Side-chain swaps in a minibinder against a CdiI immunity protein

The target is a CdiI immunity protein domain-containing protein from Burkholderiales, and the sequence used may be one domain of it. Its binding site spans helices and loops, mixing many acidic side chains with aromatic, nonpolar and basic ones.

Target sequence: MQVFPDYISKLNYYLHVMSDDGLDDFYINDLGCRAKLFDAMKADFDRFGAESQQRTLDAIEFILSSGDIEKYWRAVVPHEVPLDEVEDKPDYLRSLYEKLAGRAPSPRNFGSDVEIVYGRHSIDARR

The binder was a 64-residue miniprotein with two helices, a connecting loop and a tail.

Starting sequence: SEEEVVAELYDQAQDLAEIHGFTEAQFQALFNKMVRRYRNHEERRDRKDEKKIEKHGPTAKKPR

This is the structural model for those sequences.
């Protein structure tokens, strides 16, 4: 099974386009700010094709099940955007999954047959 | 290296521009902002590392 963490990264348009003044007033651990972010991410996710939506959801479930959320966190929240550290990273990802999919994620054993794929061949969000 | 990171930011900006139907000007503005934020992040990290060196290496001797 291939897992593409960069599909999560494609949802961060809201953070990337926010002005520096906007970022000064944005607190990722505040429920109101996070709700606005998650609404924007859902709108972007809804523009994805079905394959890309599934890749996004699989990546979130994989990271939650990996036991090493820090290893993949750069794909979840861009490190160059000046944000406070997310206080509860598993909860962030579970809540994001529920927002995107309308259901709770199913933690599962992905096994040893997982290939983590980064780079340009993950750019077909419309499929 | 910075060159590799900038290339990755270019690819990310292309993905976002394609998803959101950006004009060339909007793409360039997004890419330039991402690069600026990366450089600002690296500058903050470099200042942090420089302060560690000052604290832990106060006895660097001048040649006599």
């Amino acid at each position: 099974m291939q897992v593409f963490p960069d599909y999560i990264s494609k949802l961060n348009y809201y953070l990337h386009v926010m002005s520096d003044d906007g970022l000064d007033d944005f607190y990722i651990n505040d429920l109101g700010c996070r709700a606005k972010l998650f609404d924007a991410m859902k709108a972007d996710f809804d523009r994805f094709g079905a394959e890309s939506q599934q890749r996004t959801l699989d990546a979130i479930e994989f990271i939650l099940s990996s036991g090493d959320i820090e290893k993949y966190w750069r794909a979840v929240v861009p490190h160059e955007v000046p944000l406070d550290e997310v206080e509860d990273k598993p909860d962030y990802l579970r809540s994001l999954y529920e927002k995107l999919a309308g259901r709770a994620p199913s933690p599962r054993n992905f096994g040893s047959d997982v290939e983590i794929v980064y780079g340009r061949h993950s750019i077909d969000a419309r499929r | 290296s910075e060159e590799e990171v900038v290339a990755e930011l270019y690819d990310q900006a292309q993905d976002l521009a394609e998803i959101h139907g950006f004009t060339e000007a909007q793409f360039q503005a997004l890419f330039n902002k991402m690069v600026r934020r990366y450089r600002n992040h690296e500058e903050r990290r470099d200042r942090k590392d420089e302060k560690k060196i000052e604290k832990h290496g106060p006895t660097a001797k001048k040649p006599r």

All structures and binding effects described here were computed, and none was measured. Each design was made from the best one so far, called the template, and compared with it. Swaps were carried forward only when a design became the new template.

The first swap, R45M, replaced a helix 2 arginine that had no lasting contact with the target. The design was predicted to bind far better and became the template. M45 lay against target P82 and L83, and binder L9 gained contact with target E80. A flexible nonpolar chain probably suited the proline and leucine better than a charged one.

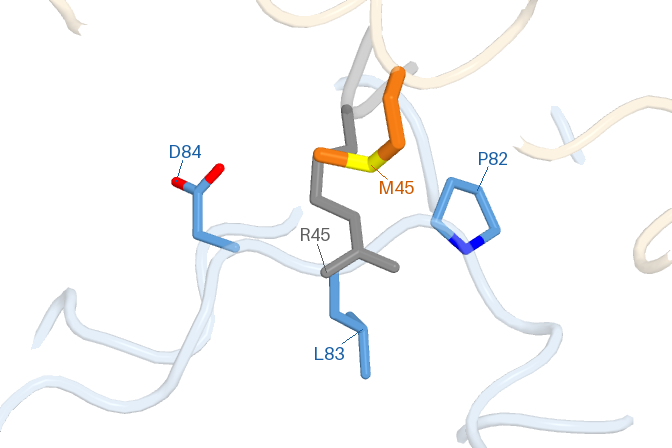
R45M near target P82, L83 and D84, with the old binder overlaid on the new pose, the old side chain gray, the new one orange and target residues blue. Dashes in these pictures mark polar contacts in a single prediction; the text counts only contacts that most of the models share.

E18R+K33N+M34V changed a glutamate that paired with target R120, a lysine that brushed target H16, V17 and M18, and a methionine that rested on target H16. Predicted binding was far worse. R18 held no contact, N33 only grazed target H16, and V34 met target E80 instead. Charge reversal and reduced cover of the histidine may both have hurt, but their effects could not be separated.

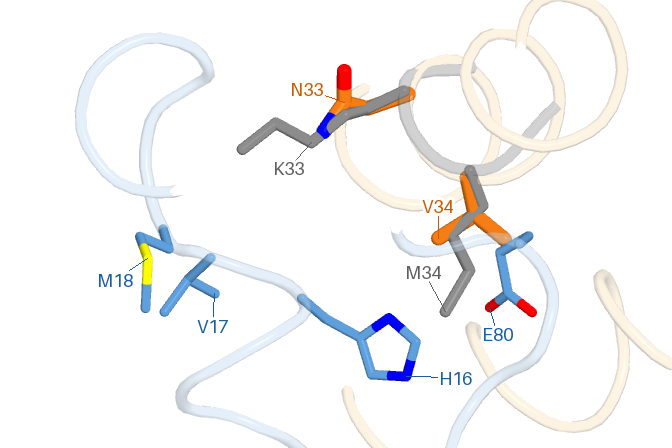
M34V and K33N with target H16, V17, M18 and E80.

E8A removed a helix 1 glutamate that formed a salt bridge with target R74. This design was predicted to bind worse. Alanine made no steady contact, which suggested that the charge pair had been useful.

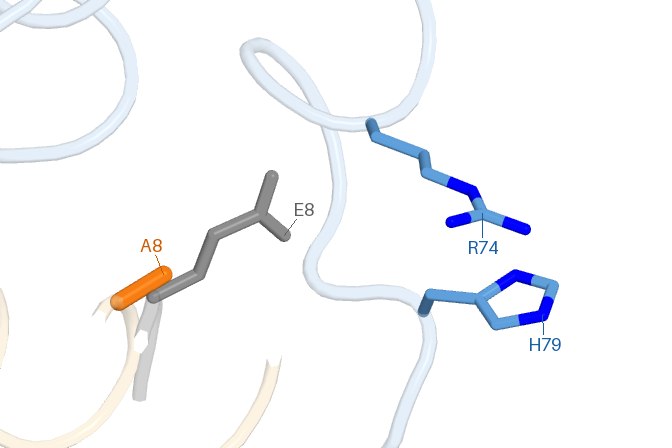
E8A beside target R74 and H79.

H20Y enlarged a helix 1 residue that leaned on target Y13. The model predicted far worse binding. The tyrosine kept that contact and added a hydrogen bond to target D44, while binder D15 lost its packing against target K10. The larger ring may have disturbed the seating of the helix, though the contacts did not explain so large a loss.

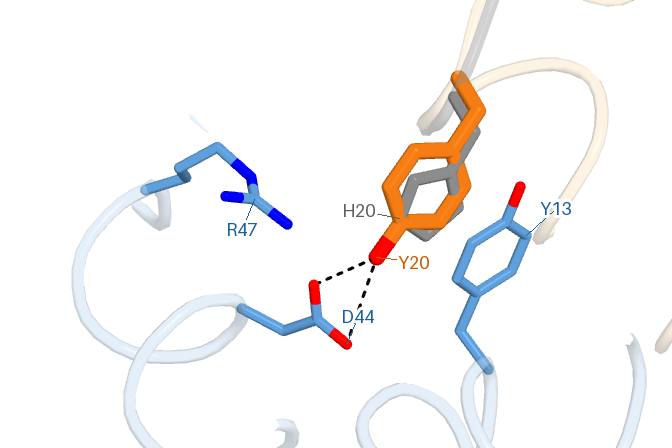
H20Y among target Y13, D44 and R47.

K33E reversed the charge of the helix 2 lysine that lightly touched target H16, V17 and M18. Binding was predicted to be worse. E33 sat near target D20, so repulsion between the two acids was a likely cause.

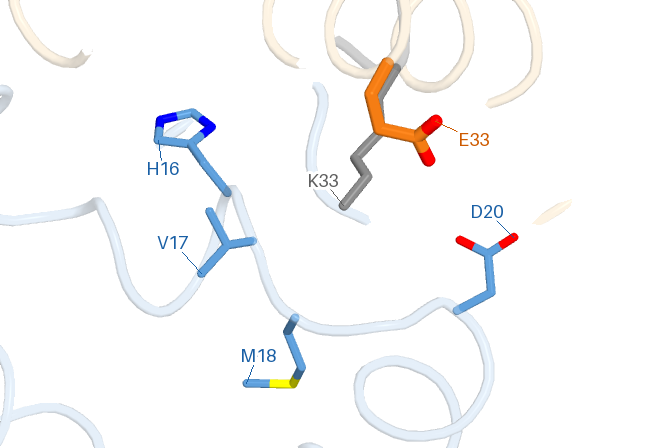
K33E with target H16, V17, M18 and D20.

D46E lengthened a helix 2 acid that had no stable partner on the target. Predicted binding was essentially unchanged. The glutamate found no partner either, as expected outside the interface.

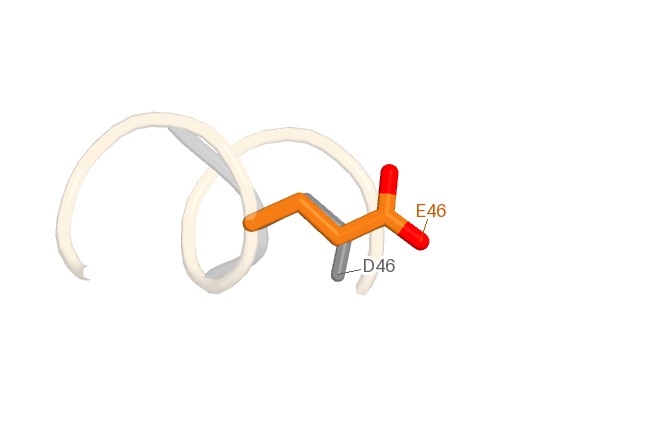
D46E, with no target residue near enough to draw.

L9V shortened the helix 1 leucine that lay against target E80. The result was predicted to bind far worse. Valine scarcely reached that glutamate, and the distant salt bridge from binder K52 to target D84 also disappeared. Shorter reach probably mattered, and valine's branching next to the backbone is also less suited to a helix.

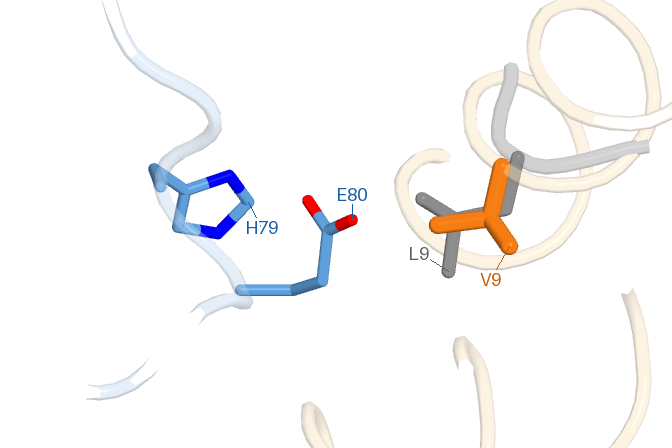
L9V beside target H79 and E80.

K52M replaced a helix 2 lysine that both rested on target Y27 and paired with target D84. The prediction stayed about the same. Methionine kept the tyrosine contact without the salt bridge, so either the bridge added little or nonpolar packing made up for it.

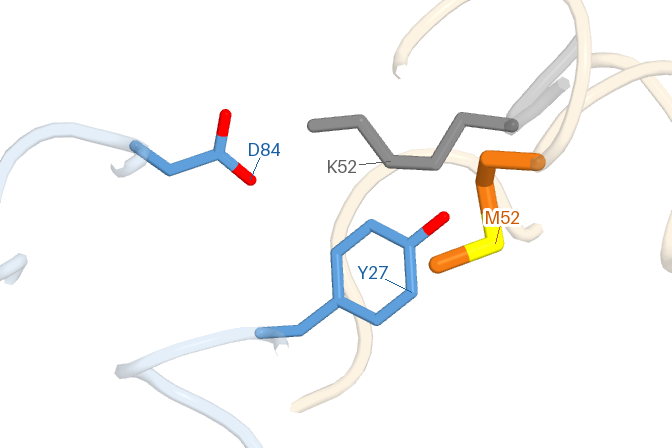
K52M with target Y27 and D84.

H41N altered a helix 2 histidine that contacted target E80 and hydrogen-bonded to the backbone of target H79. It was predicted to bind worse. Asparagine preserved the hydrogen bond but touched target P82 in place of E80, and binder K52 lost both its partners. The ring's bulk may have helped position helix 2.

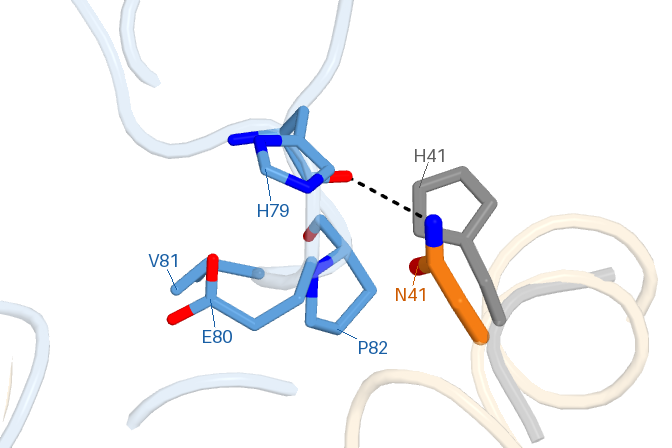
H41N along target H79, E80, V81 and P82.

K52F put a phenylalanine in place of the lysine that contacted target Y27 and D84. This design was predicted to bind better and became the template, now carrying R45M+K52F. F52 lay against the tyrosine with no salt bridge. Binder H41 gained a hydrogen bond to the backbone of target V81, and binder M45 and K51 reached target D84 and D24, respectively. A ring plausibly fitted the tyrosine better than methionine had.

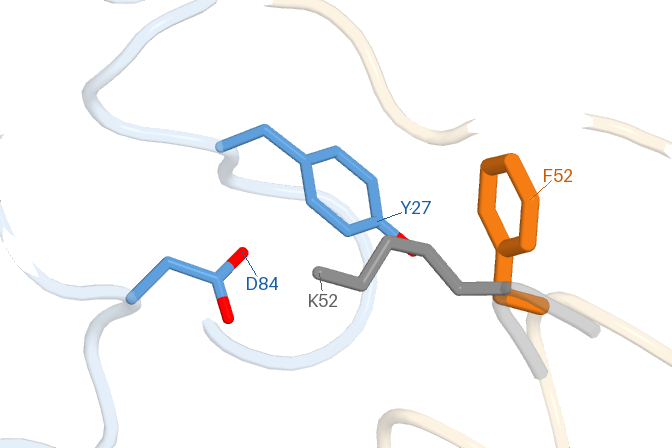
K52F with target Y27 and D84.

V5L+H41Q+M45V changed a helix 1 valine that grazed target H79, the histidine that engaged target H79 to V81, and the methionine that covered target P82 to D84. Far worse binding was predicted. L5 remained peripheral, Q41 lost the bond to target V81, and V45 kept only target P82. A looser hold on this target loop was the likely cause, although no swap was isolated.

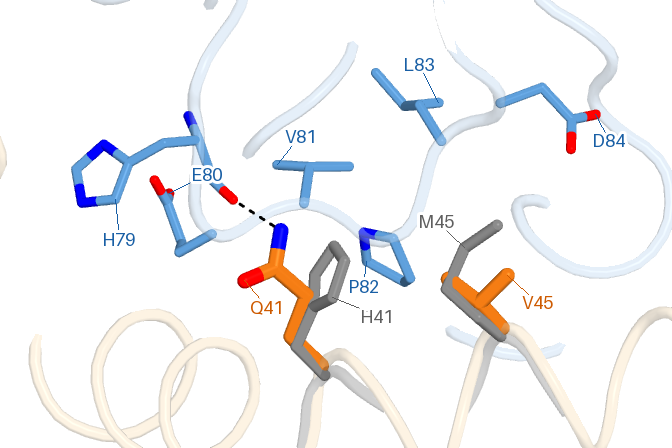
H41Q and M45V along target residues H79 to D84.

K62R exchanged a tail lysine that touched target Y27 and formed a salt bridge with target D84. Predicted binding hardly moved. Arginine kept both interactions and lay more closely against the aspartate, so either long basic side chain seemed to serve.

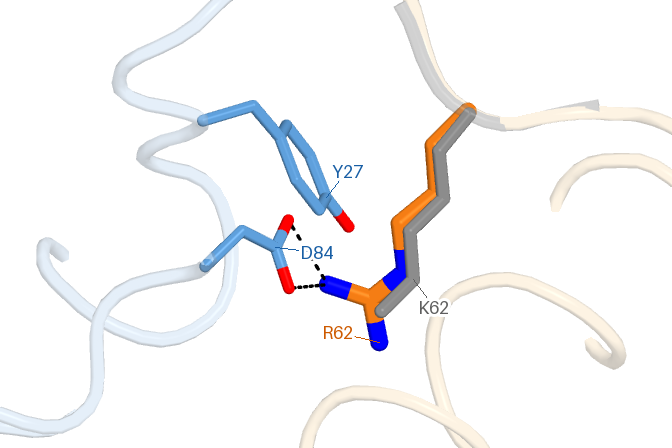
K62R beside target Y27 and D84.

D11I+M34D+R64F replaced a helix 1 aspartate with no steady contact, the methionine on target H16, and a terminal arginine that skimmed target N29 and E87. The combination was predicted to bind worse. I11 brushed target G119 and R120, and F64 settled on target Y27 as binder P63 left it. D34 hydrogen-bonded to target H16 but sat near target E80. That repulsion may have contributed, though the swaps were only assessed together.

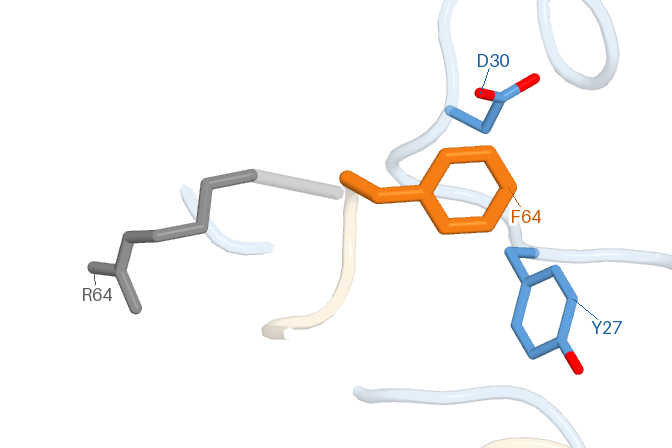
R64F near target Y27 and D30, with the old binder overlaid on the new pose.

F22Y+F52L+P63Q changed the loop phenylalanine on target Y13, the phenylalanine on target Y27, and the tail proline on target Y27 and D30. The design was predicted to bind about as well as the template. Y22 added a hydrogen bond to target Y13, L52 stayed on target Y27, and Q63 lost contact. Gains may have offset losses, or leucine may have been an adequate substitute for the ring at position 52.

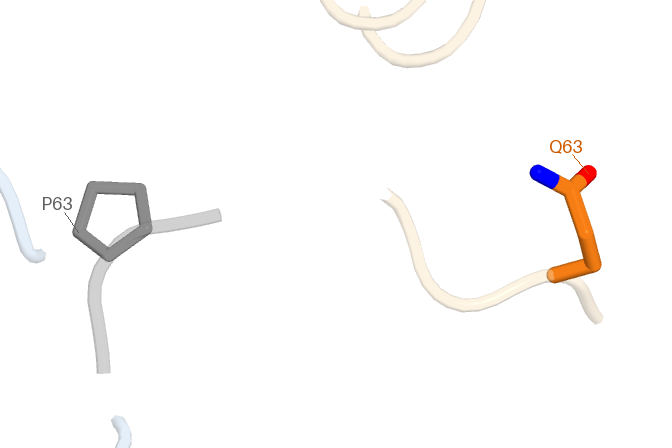
P63Q, with the old binder overlaid on the new pose and no target residue near enough to draw.

L16A trimmed a helix 1 leucine nestled among target K10, Y13 and H16. Predicted binding became worse. Alanine reached only the tyrosine, and binder I19 lost contact with target A125. New polar contacts elsewhere apparently did not replace the missing nonpolar bulk.

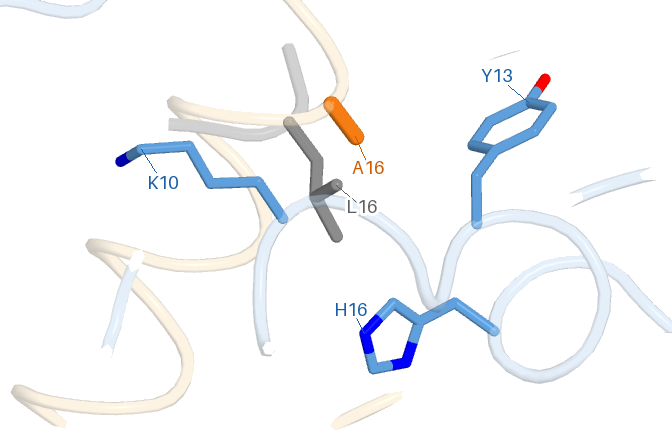
L16A among target K10, Y13 and H16.

R37L replaced a helix 2 arginine that hydrogen-bonded to the target backbone at L15, H16 and M18, paired with target D20 and touched target E80. The swap was predicted to make binding worse. Leucine contacted target L23 and E80, but its side chain could supply neither hydrogen bonds nor charge, which probably accounted for the loss.

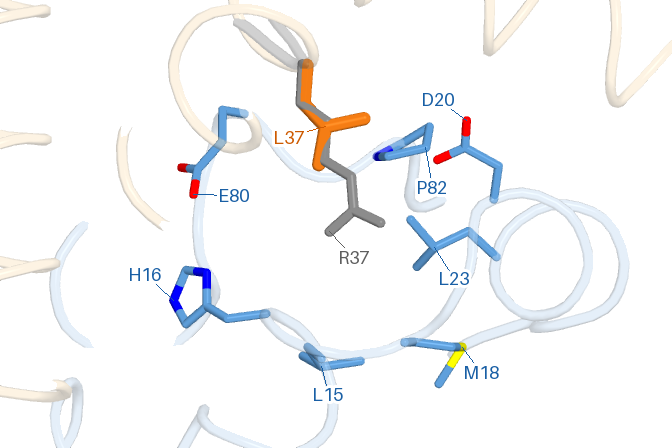
R37L with target L15, H16, M18, D20, L23 and E80.

F22L+R44L+K62R changed the phenylalanine on target Y13, a helix 2 arginine that paired with target D24 and touched target P82, and the lysine at target Y27 and D84. This design was predicted to bind better, and all three swaps entered the template. L22 and R62 kept their predecessors' contacts. L44 stayed on the proline, while binder R47 formed new salt bridges with target D21 and D24. Since K62R alone had been neutral, the gain probably involved one or both leucines, perhaps by letting binder R47 take over the acidic patch.

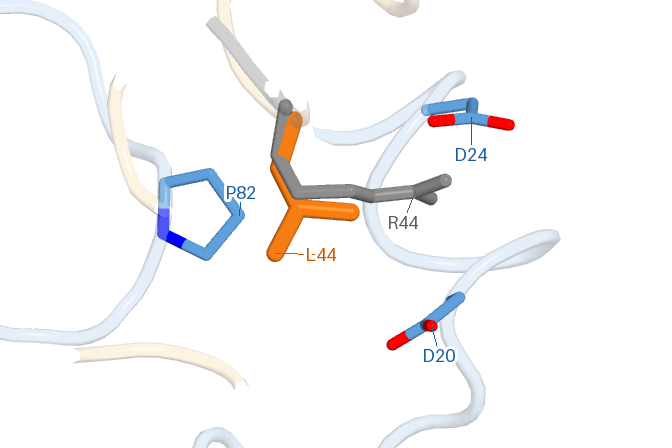
R44L near target D20, D24 and P82.

E8D+L22V+R64S shortened the glutamate paired with target R74, the leucine on target Y13, and the arginine that grazed target N29 and E87. No clear change in binding was predicted. D8 lost the salt bridge, V22 only brushed the tyrosine, and S64 remained marginal. Binder K33 and R37 gained contacts with target M18 and P82, respectively. These may have compensated, but the contacts did not settle why losing the bridge was tolerated here and not in E8A.

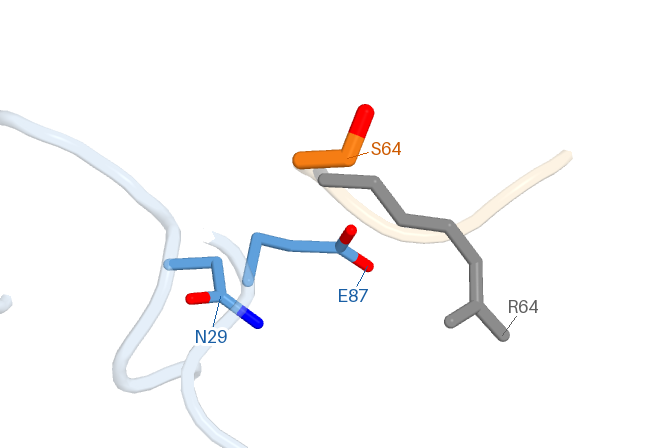
R64S beside target N29 and E87.

The best design overall carried F22L+R44L+R45M+K52F+K62R. It was predicted to bind far better than the starting design, and its interface was modelled with confidence.

Final sequence: SEEEVVAELYDQAQDLAEIHGLTEAQFQALFNKMVRRYRNHEELMDRKDEKFIEKHGPTAKRPR

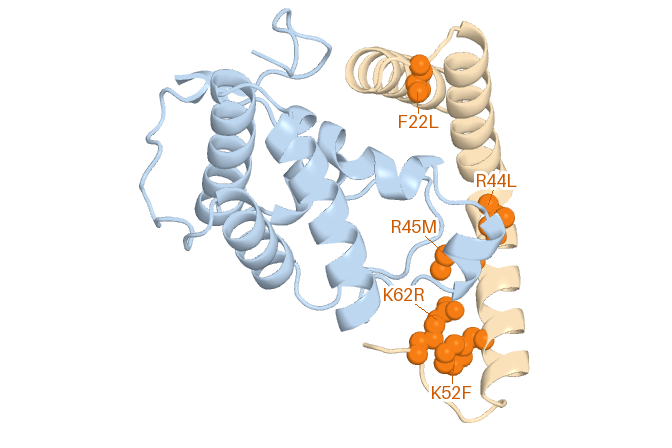
The whole final complex, with the target pale blue, the binder pale orange and side chains that differ from the start as orange spheres.

Against this target, the predictions favored nonpolar side chains along the later part of helix 2. The clearest cases were methionine at binder position 45, against target P82 and L83, and phenylalanine at 52, against target Y27, where leucine may also serve. Leucines at 22 and 44 were favored as part of a combination. On helix 1, the predictions favored keeping leucine at 9 for target E80, leucine at 16 for target K10, Y13 and H16, and histidine at 20 beside target Y13.

The favored polar residues on the binder were arginine at 37 for the target backbone and D20, histidine at 41 for the loop around target E80, and, less certainly, glutamate at 8 for target R74. Basic residues at 36, 47 and 51 met the target's acids in the final model, though they were never varied. Binder position 46 accepted either acid, and 62 accepted lysine or arginine. The predictions argued against shortening the leucines at 9 and 16, placing tyrosine at 20, leucine at 37 or asparagine at 41, and bringing an acid close to the target's own, as at 33 and possibly 34.